The target is an exopolysaccharide biosynthesis O-acetyltransferase from Bacteroidota.

Target sequence: MRKLLWNFLSKIYPLFLRKRYRMNIGKNVIISYKARLDKSINPSGIYIGDNTWILANSLILAHDHLRSLKLDTHIGSNCLIGVDSIIMPGITIGNHVVVGAGAIVTKNIKSNCIVAGNPAKVIKEGVKLNDKGQLINEII

Starting nanobody, numbered sequentially along its chain: EVQLVESGGGQVETGGSLRLSCQASGSGVERYVLAWFRQRPGKEREFVATIWPEDGSTTYGSSVKGRFTISRDNAKSTVYLQMNSLKPEDTAVYYCYANLDRIQSWGQGTQVTVSS

All structures and binding outcomes here are computed predictions, not measurements.

## Trial 1: Trp52 and Tyr97

Problem: The starting binder has no reliable pose, so its contacts are unknown. What happens on changing its Trp52 to Leu in CDR2 and Tyr97 to Gly in CDR3?

Solution: The variant ranks worse, and the start remains the baseline. Neither design offers dependable contacts to explain why.

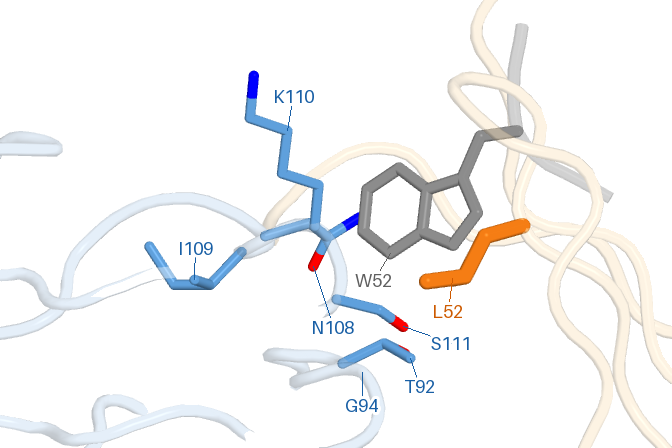
Trp52 to Leu near target Thr92 and Lys110, with the old side chain gray, the new orange and target residues blue. Only one of the repeated predictions is pictured each time, with dashes for its possible hydrogen bonds; the text counts only contacts that most of the models share.

## Trial 2: Arg102

Problem: Still without contacts to guide us, what should we expect from Arg102 to Gln in CDR3?

Solution: A predicted gain makes this the baseline. A pose emerges, with Gln102 grazing target Asp64, Leu71, Met88, Pro89, Gly90 and Thr106. A shorter, neutral side chain may fit this partly nonpolar patch more easily.

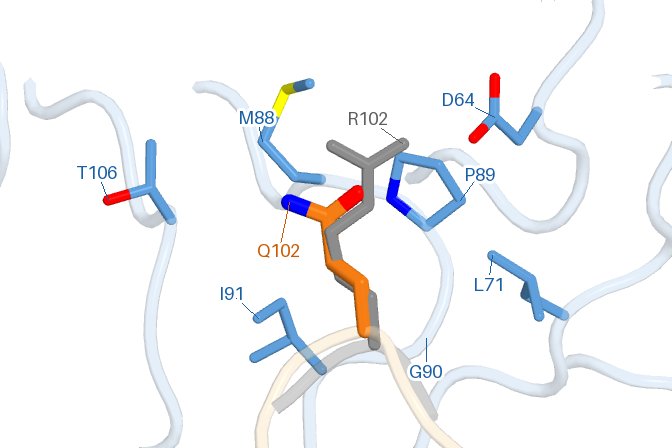
Arg102 to Gln near target Leu71, Met88 and Pro89.

## Trial 3: Thr59, Asn99 and Gln102

Problem: Binder Thr59, in CDR2, hydrogen-bonds to target Asn95. Asn99, in CDR3, bonds to target Thr92, Asn108 and the Gly90 backbone. How do Thr59 to Ser, Asn99 to His and Gln102 to Leu fare?

Solution: They rank far worse, with no reliable pose. Disturbed hydrogen bonds are a plausible cause, but no single change can be blamed.

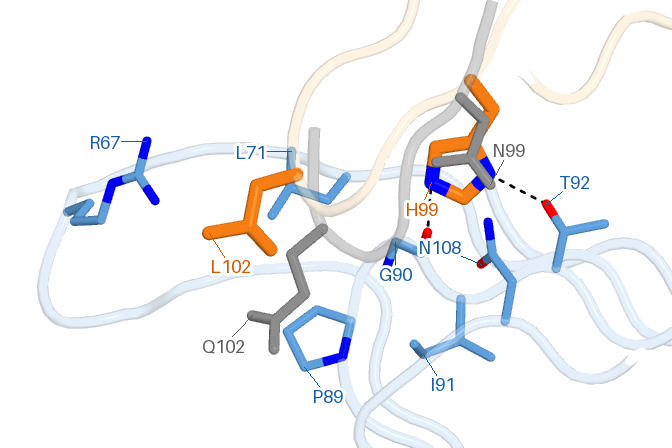
Asn99 to His and Gln102 to Leu near target Leu71, Gly90 and Thr92.

## Trial 4: Asn99

Problem: What does Asn99 to Trp do alone at that hydrogen-bonding site?

Solution: The predicted loss is large, and the pose becomes uncertain. The bulky indole probably cannot reproduce the bonds of a small amide that both donates and accepts.

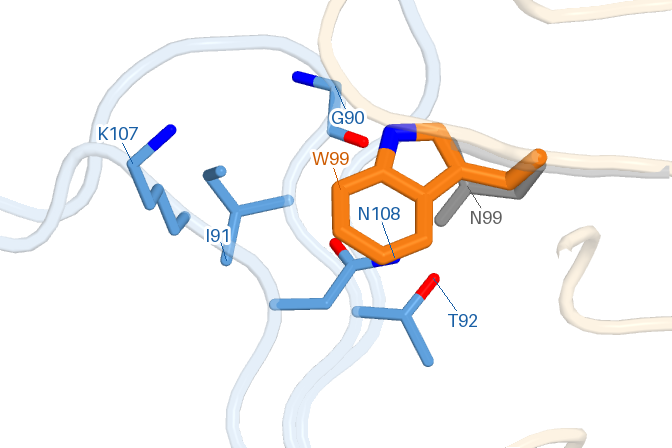
Asn99 to Trp, overlaid on the baseline pose, near target Gly90 and Thr92.

## Trial 5: Asn99 and Asp101

Problem: In CDR3, Asp101 rests against target Lys107 and hydrogen-bonds to the Asn108 backbone. What follows from Asn99 to Ser with Asp101 to Ser?

Solution: This ranks far worse and has no settled pose. Serine is polar, but may be too short to reach the same partners.

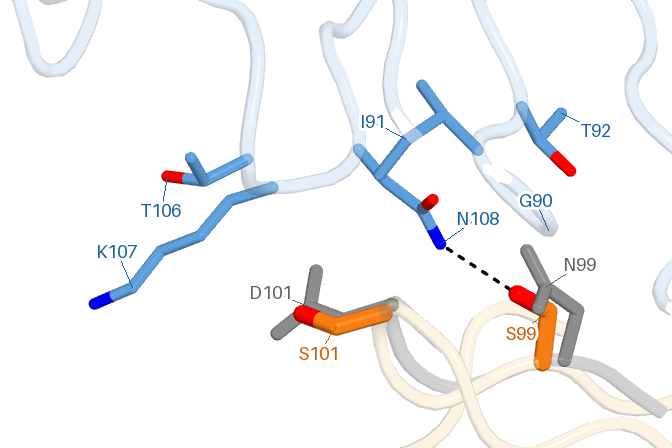
Asn99 to Ser and Asp101 to Ser near target Thr92, Lys107 and Asn108.

## Trial 6: Thr59, Leu100 and Asp101

Problem: Binder Leu100 brushes target Asn108, while Thr59 and Asp101 make the bonds described above. What about Thr59 to Pro, Leu100 to Val and Asp101 to Tyr?

Solution: A large predicted loss follows, with no trustworthy pose. Proline may distort the backbone, or tyrosine may crowd the interface.

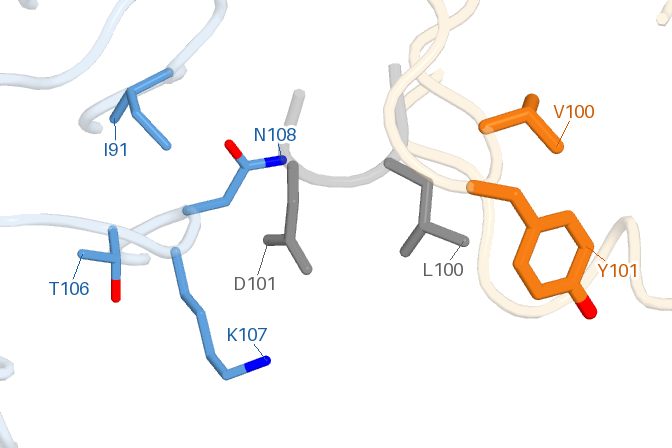
Leu100 to Val and Asp101 to Tyr, overlaid on the baseline pose, near target Lys107 and Asn108.

## Trial 7: Tyr97, Asn99 and Asp101

Problem: Binder Tyr97 lies against target His74. How does Tyr97 to Glu fare alongside Asn99 to Arg and Asp101 to Tyr?

Solution: The combination ranks far worse and cannot be placed reliably. Losing the Asn99 amide could be enough, though the others may contribute.

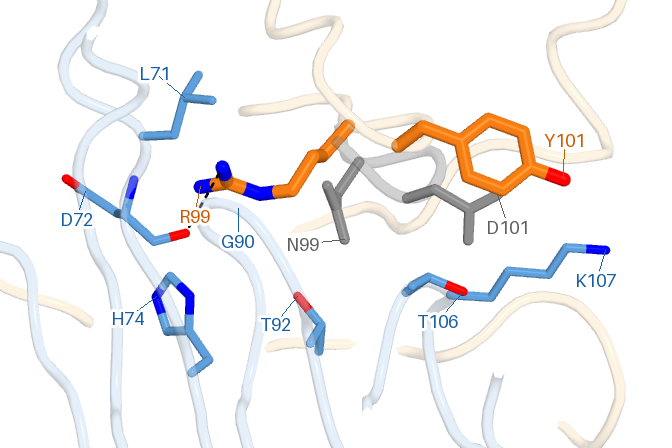
Asn99 to Arg and Asp101 to Tyr near target Gly90, Thr92 and Lys107.

## Trial 8: Tyr97, Asn99 and Gln102

Problem: These CDR3 residues all touch the target. What comes of Tyr97 to Asn, Asn99 to Met and Gln102 to Arg?

Solution: The predicted loss is large, leaving no clear pose. Methionine lacks the amide and arginine undoes the earlier gain, so both are suspects.

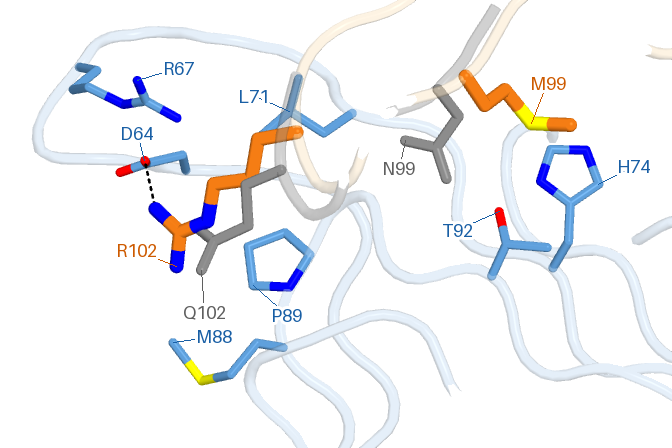
Asn99 to Met and Gln102 to Arg near target Arg67, Leu71 and Thr92.

## Trial 9: Trp52

Problem: Binder Trp52 sits against target Thr92, Asn108, Ile109 and Lys110. What does Trp52 to Phe do?

Solution: It ranks better and joins Gln102 in the baseline. Phe52 contacts target Gly94, Ile109 and Lys110. Elsewhere, binder Val33 meets target Asn108, and binder Gln104 hydrogen-bonds to the target's Gly90 backbone. The smaller ring may let the neighboring loops settle closer.

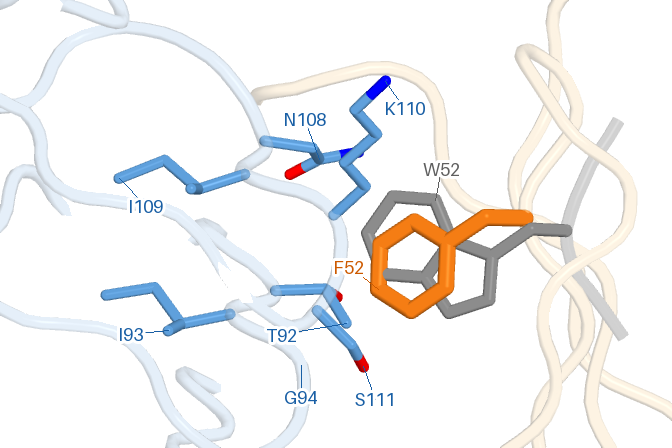
Trp52 to Phe near target Gly94, Ile109 and Lys110.

## Trial 10: Phe52 and Asp55

Problem: Also in CDR2, Asp55 lightly touches target Lys110. Where do Phe52 to Val and Asp55 to Gln lead?

Solution: The design ranks far worse, its pose uncertain. Valine may cover too little surface, and glutamine gives up a charge complementary to the lysine.

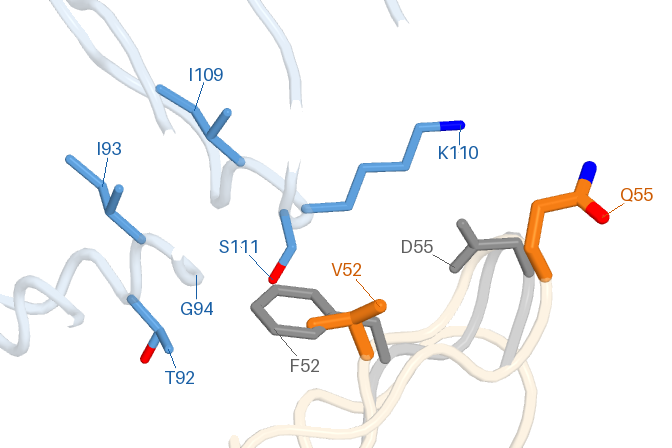
Phe52 to Val and Asp55 to Gln, overlaid on the baseline pose, near target Ile109 and Lys110.

## Trial 11: Phe52 and Asp101

Problem: Binder Phe52 and Asp101 together contact the target from Lys107 through Lys110. What about Phe52 to Leu with Asp101 to Glu?

Solution: They bring a large predicted loss and no dependable pose. Hydrophobicity and charge are preserved, which suggests that shape matters at one or both sites.

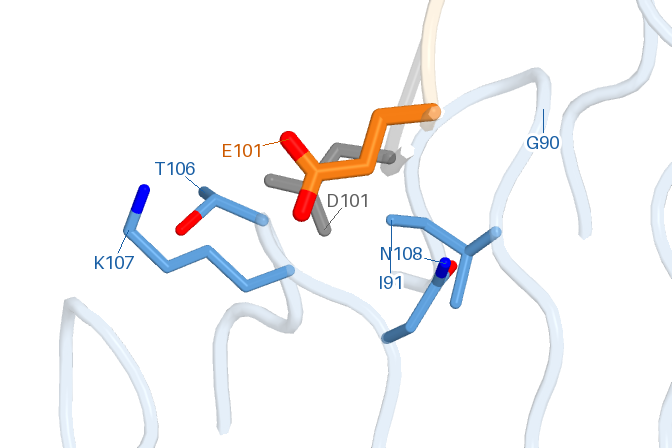
Asp101 to Glu near target Ile91, Lys107 and Asn108.

## Trial 12: Gly56, Tyr97 and Asp101

Problem: Gly56 in CDR2 has no steady contact, Tyr97 meets target His74, and Asp101 meets target Lys107 and Asn108. How do Gly56 to Asn, Tyr97 to Phe and Asp101 to Gln fare?

Solution: The predicted gain is large, and all three enter the baseline. Gln101 nestles against target Ile91, Lys107 and Asn108. Asn56 and Phe97 make no steady contact, and binder Asn99 loses a hydrogen bond to target Asn108. A longer, neutral residue may suit the nonpolar Ile91, but its contribution is not isolated.

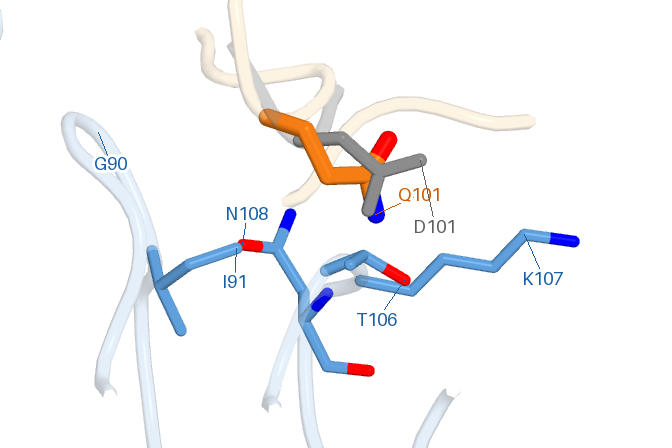
Asp101 to Gln near target Ile91, Lys107 and Asn108.

## Trial 13: Ser57 and Ile103

Problem: Ser57 in CDR2 grazes target Lys110, while Ile103 in CDR3 has no consistent partner. What follows from Ser57 to Asp and Ile103 to Tyr?

Solution: The pair ranks better and is carried forward. Asp57 lies against target Lys110 and Ser111, hydrogen-bonding to that serine's backbone and side chain. Tyr103 finds no steady partner, while binder Gln102 now meets target Arg67. The new bonds plausibly help, though Tyr103 could act indirectly.

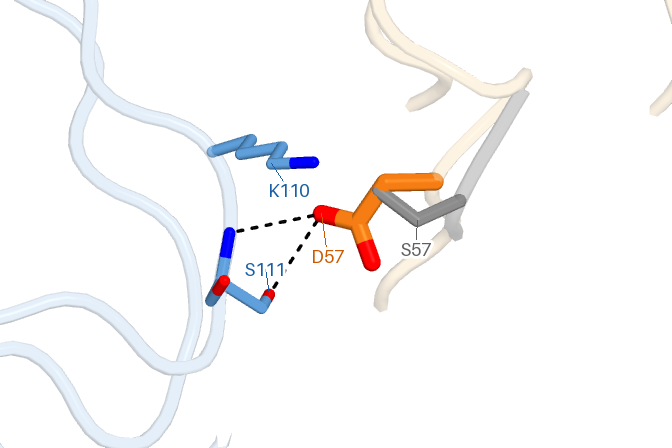
Ser57 to Asp near target Lys110 and Ser111.

## Trial 14: Glu54, Tyr103 and Gln104

Problem: Glu54 in CDR2 brushes target Lys110. Gln104 in CDR3 touches target Leu71 and hydrogen-bonds to the Asp72 and Gly90 backbones. What about Glu54 to Gln, Tyr103 to Ser and Gln104 to Leu?

Solution: A large predicted loss leaves the pose unresolved. Leucine's side chain cannot make those backbone bonds, a likely but unproven cause.

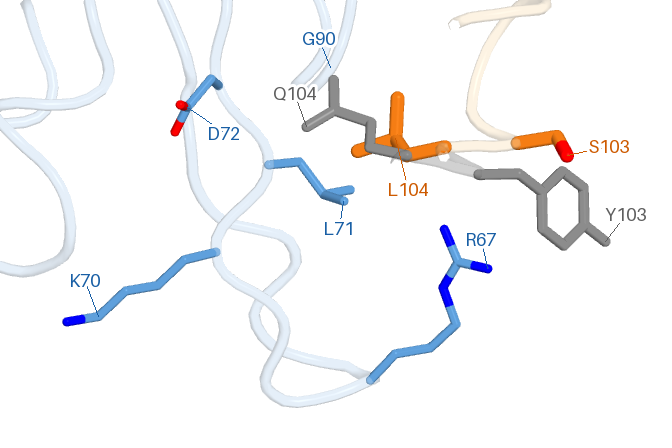
Gln104 to Leu and Tyr103 to Ser near target Leu71, Asp72 and Gly90.

## Trial 15: Phe52 and Asn99

Problem: Binder Phe52 now covers target Thr92, Gly94, Ile109 and Lys110, and Asn99 still bonds to target Gly90 and Thr92. How do Phe52 to Val and Asn99 to Thr fare?

Solution: They rank far worse, without a reliable pose. Either short, branched side chain may fail to reach its predecessor's partners.

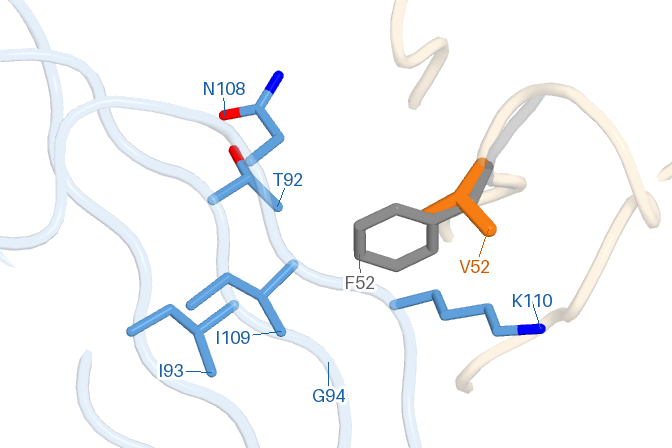
Phe52 to Val, overlaid on the baseline pose, near target Thr92, Gly94 and Ile109.

## Trial 16: Phe52 and Tyr103

Problem: With Phe52 on that same patch and Tyr103 lacking steady contact, what do Phe52 to Ile and Tyr103 to Leu do?

Solution: The predicted loss is large, and no clear pose remains. Removing the flat ring at 52 is the likelier cause, although the two changes are not separated.

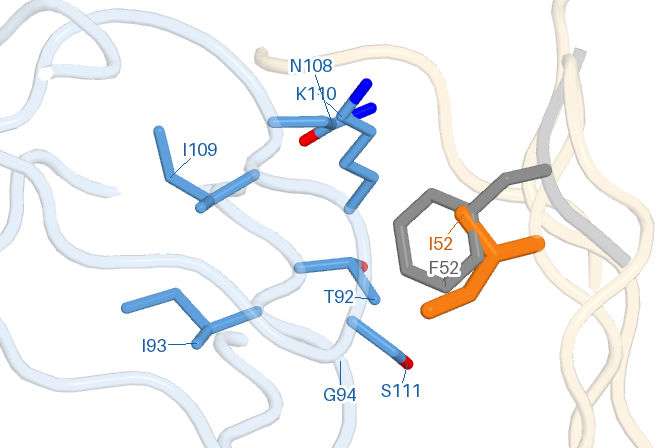
Phe52 to Ile near target Gly94, Ile109 and Lys110.

## What the target favors

The best design comes from trial 13 and ranks far better than the start, with a confidently predicted interface. It carries Trp52 to Phe, Gly56 to Asn, Ser57 to Asp, Tyr97 to Phe, Asp101 to Gln, Arg102 to Gln and Ile103 to Tyr.

Final sequence: EVQLVESGGGQVETGGSLRLSCQASGSGVERYVLAWFRQRPGKEREFVATIFPEDNDTTYGSSVKGRFTISRDNAKSTVYLQMNSLKPEDTAVYYCFANLQQYQSWGQGTQVTVSS

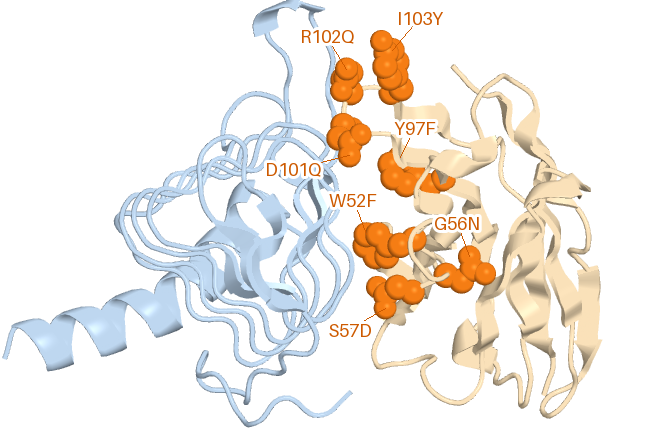
The final complex, with the target pale blue, the binder pale orange and changed side chains as orange spheres.

In CDR3, the predictions favor neutral amides: Asn99 bonding to target Gly90 and Thr92, Gln101 against target Ile91, Lys107 and Asn108, Gln102 beside target Arg67, and Gln104 bonding to the target backbone. In CDR2, they favor phenylalanine at 52 with acidic residues nearby, Asp55 forming a salt bridge with target Lys110 and Asp57 bonding to target Ser111.

Supporting contacts come from binder Val33 on target Asn108 and binder Thr59 on target Gly94 and Asn95. The untested framework residues Phe37, Glu44 and Phe47 meet target Tyr47, Arg22 and His74, respectively.

The predictions disfavor tryptophan at 99 and arginine at 102 most directly. On evidence from combined changes only, they also discourage the other replacements tried for Asn99, aliphatic residues at 52, serine, tyrosine or glutamate at 101, and leucine at 104.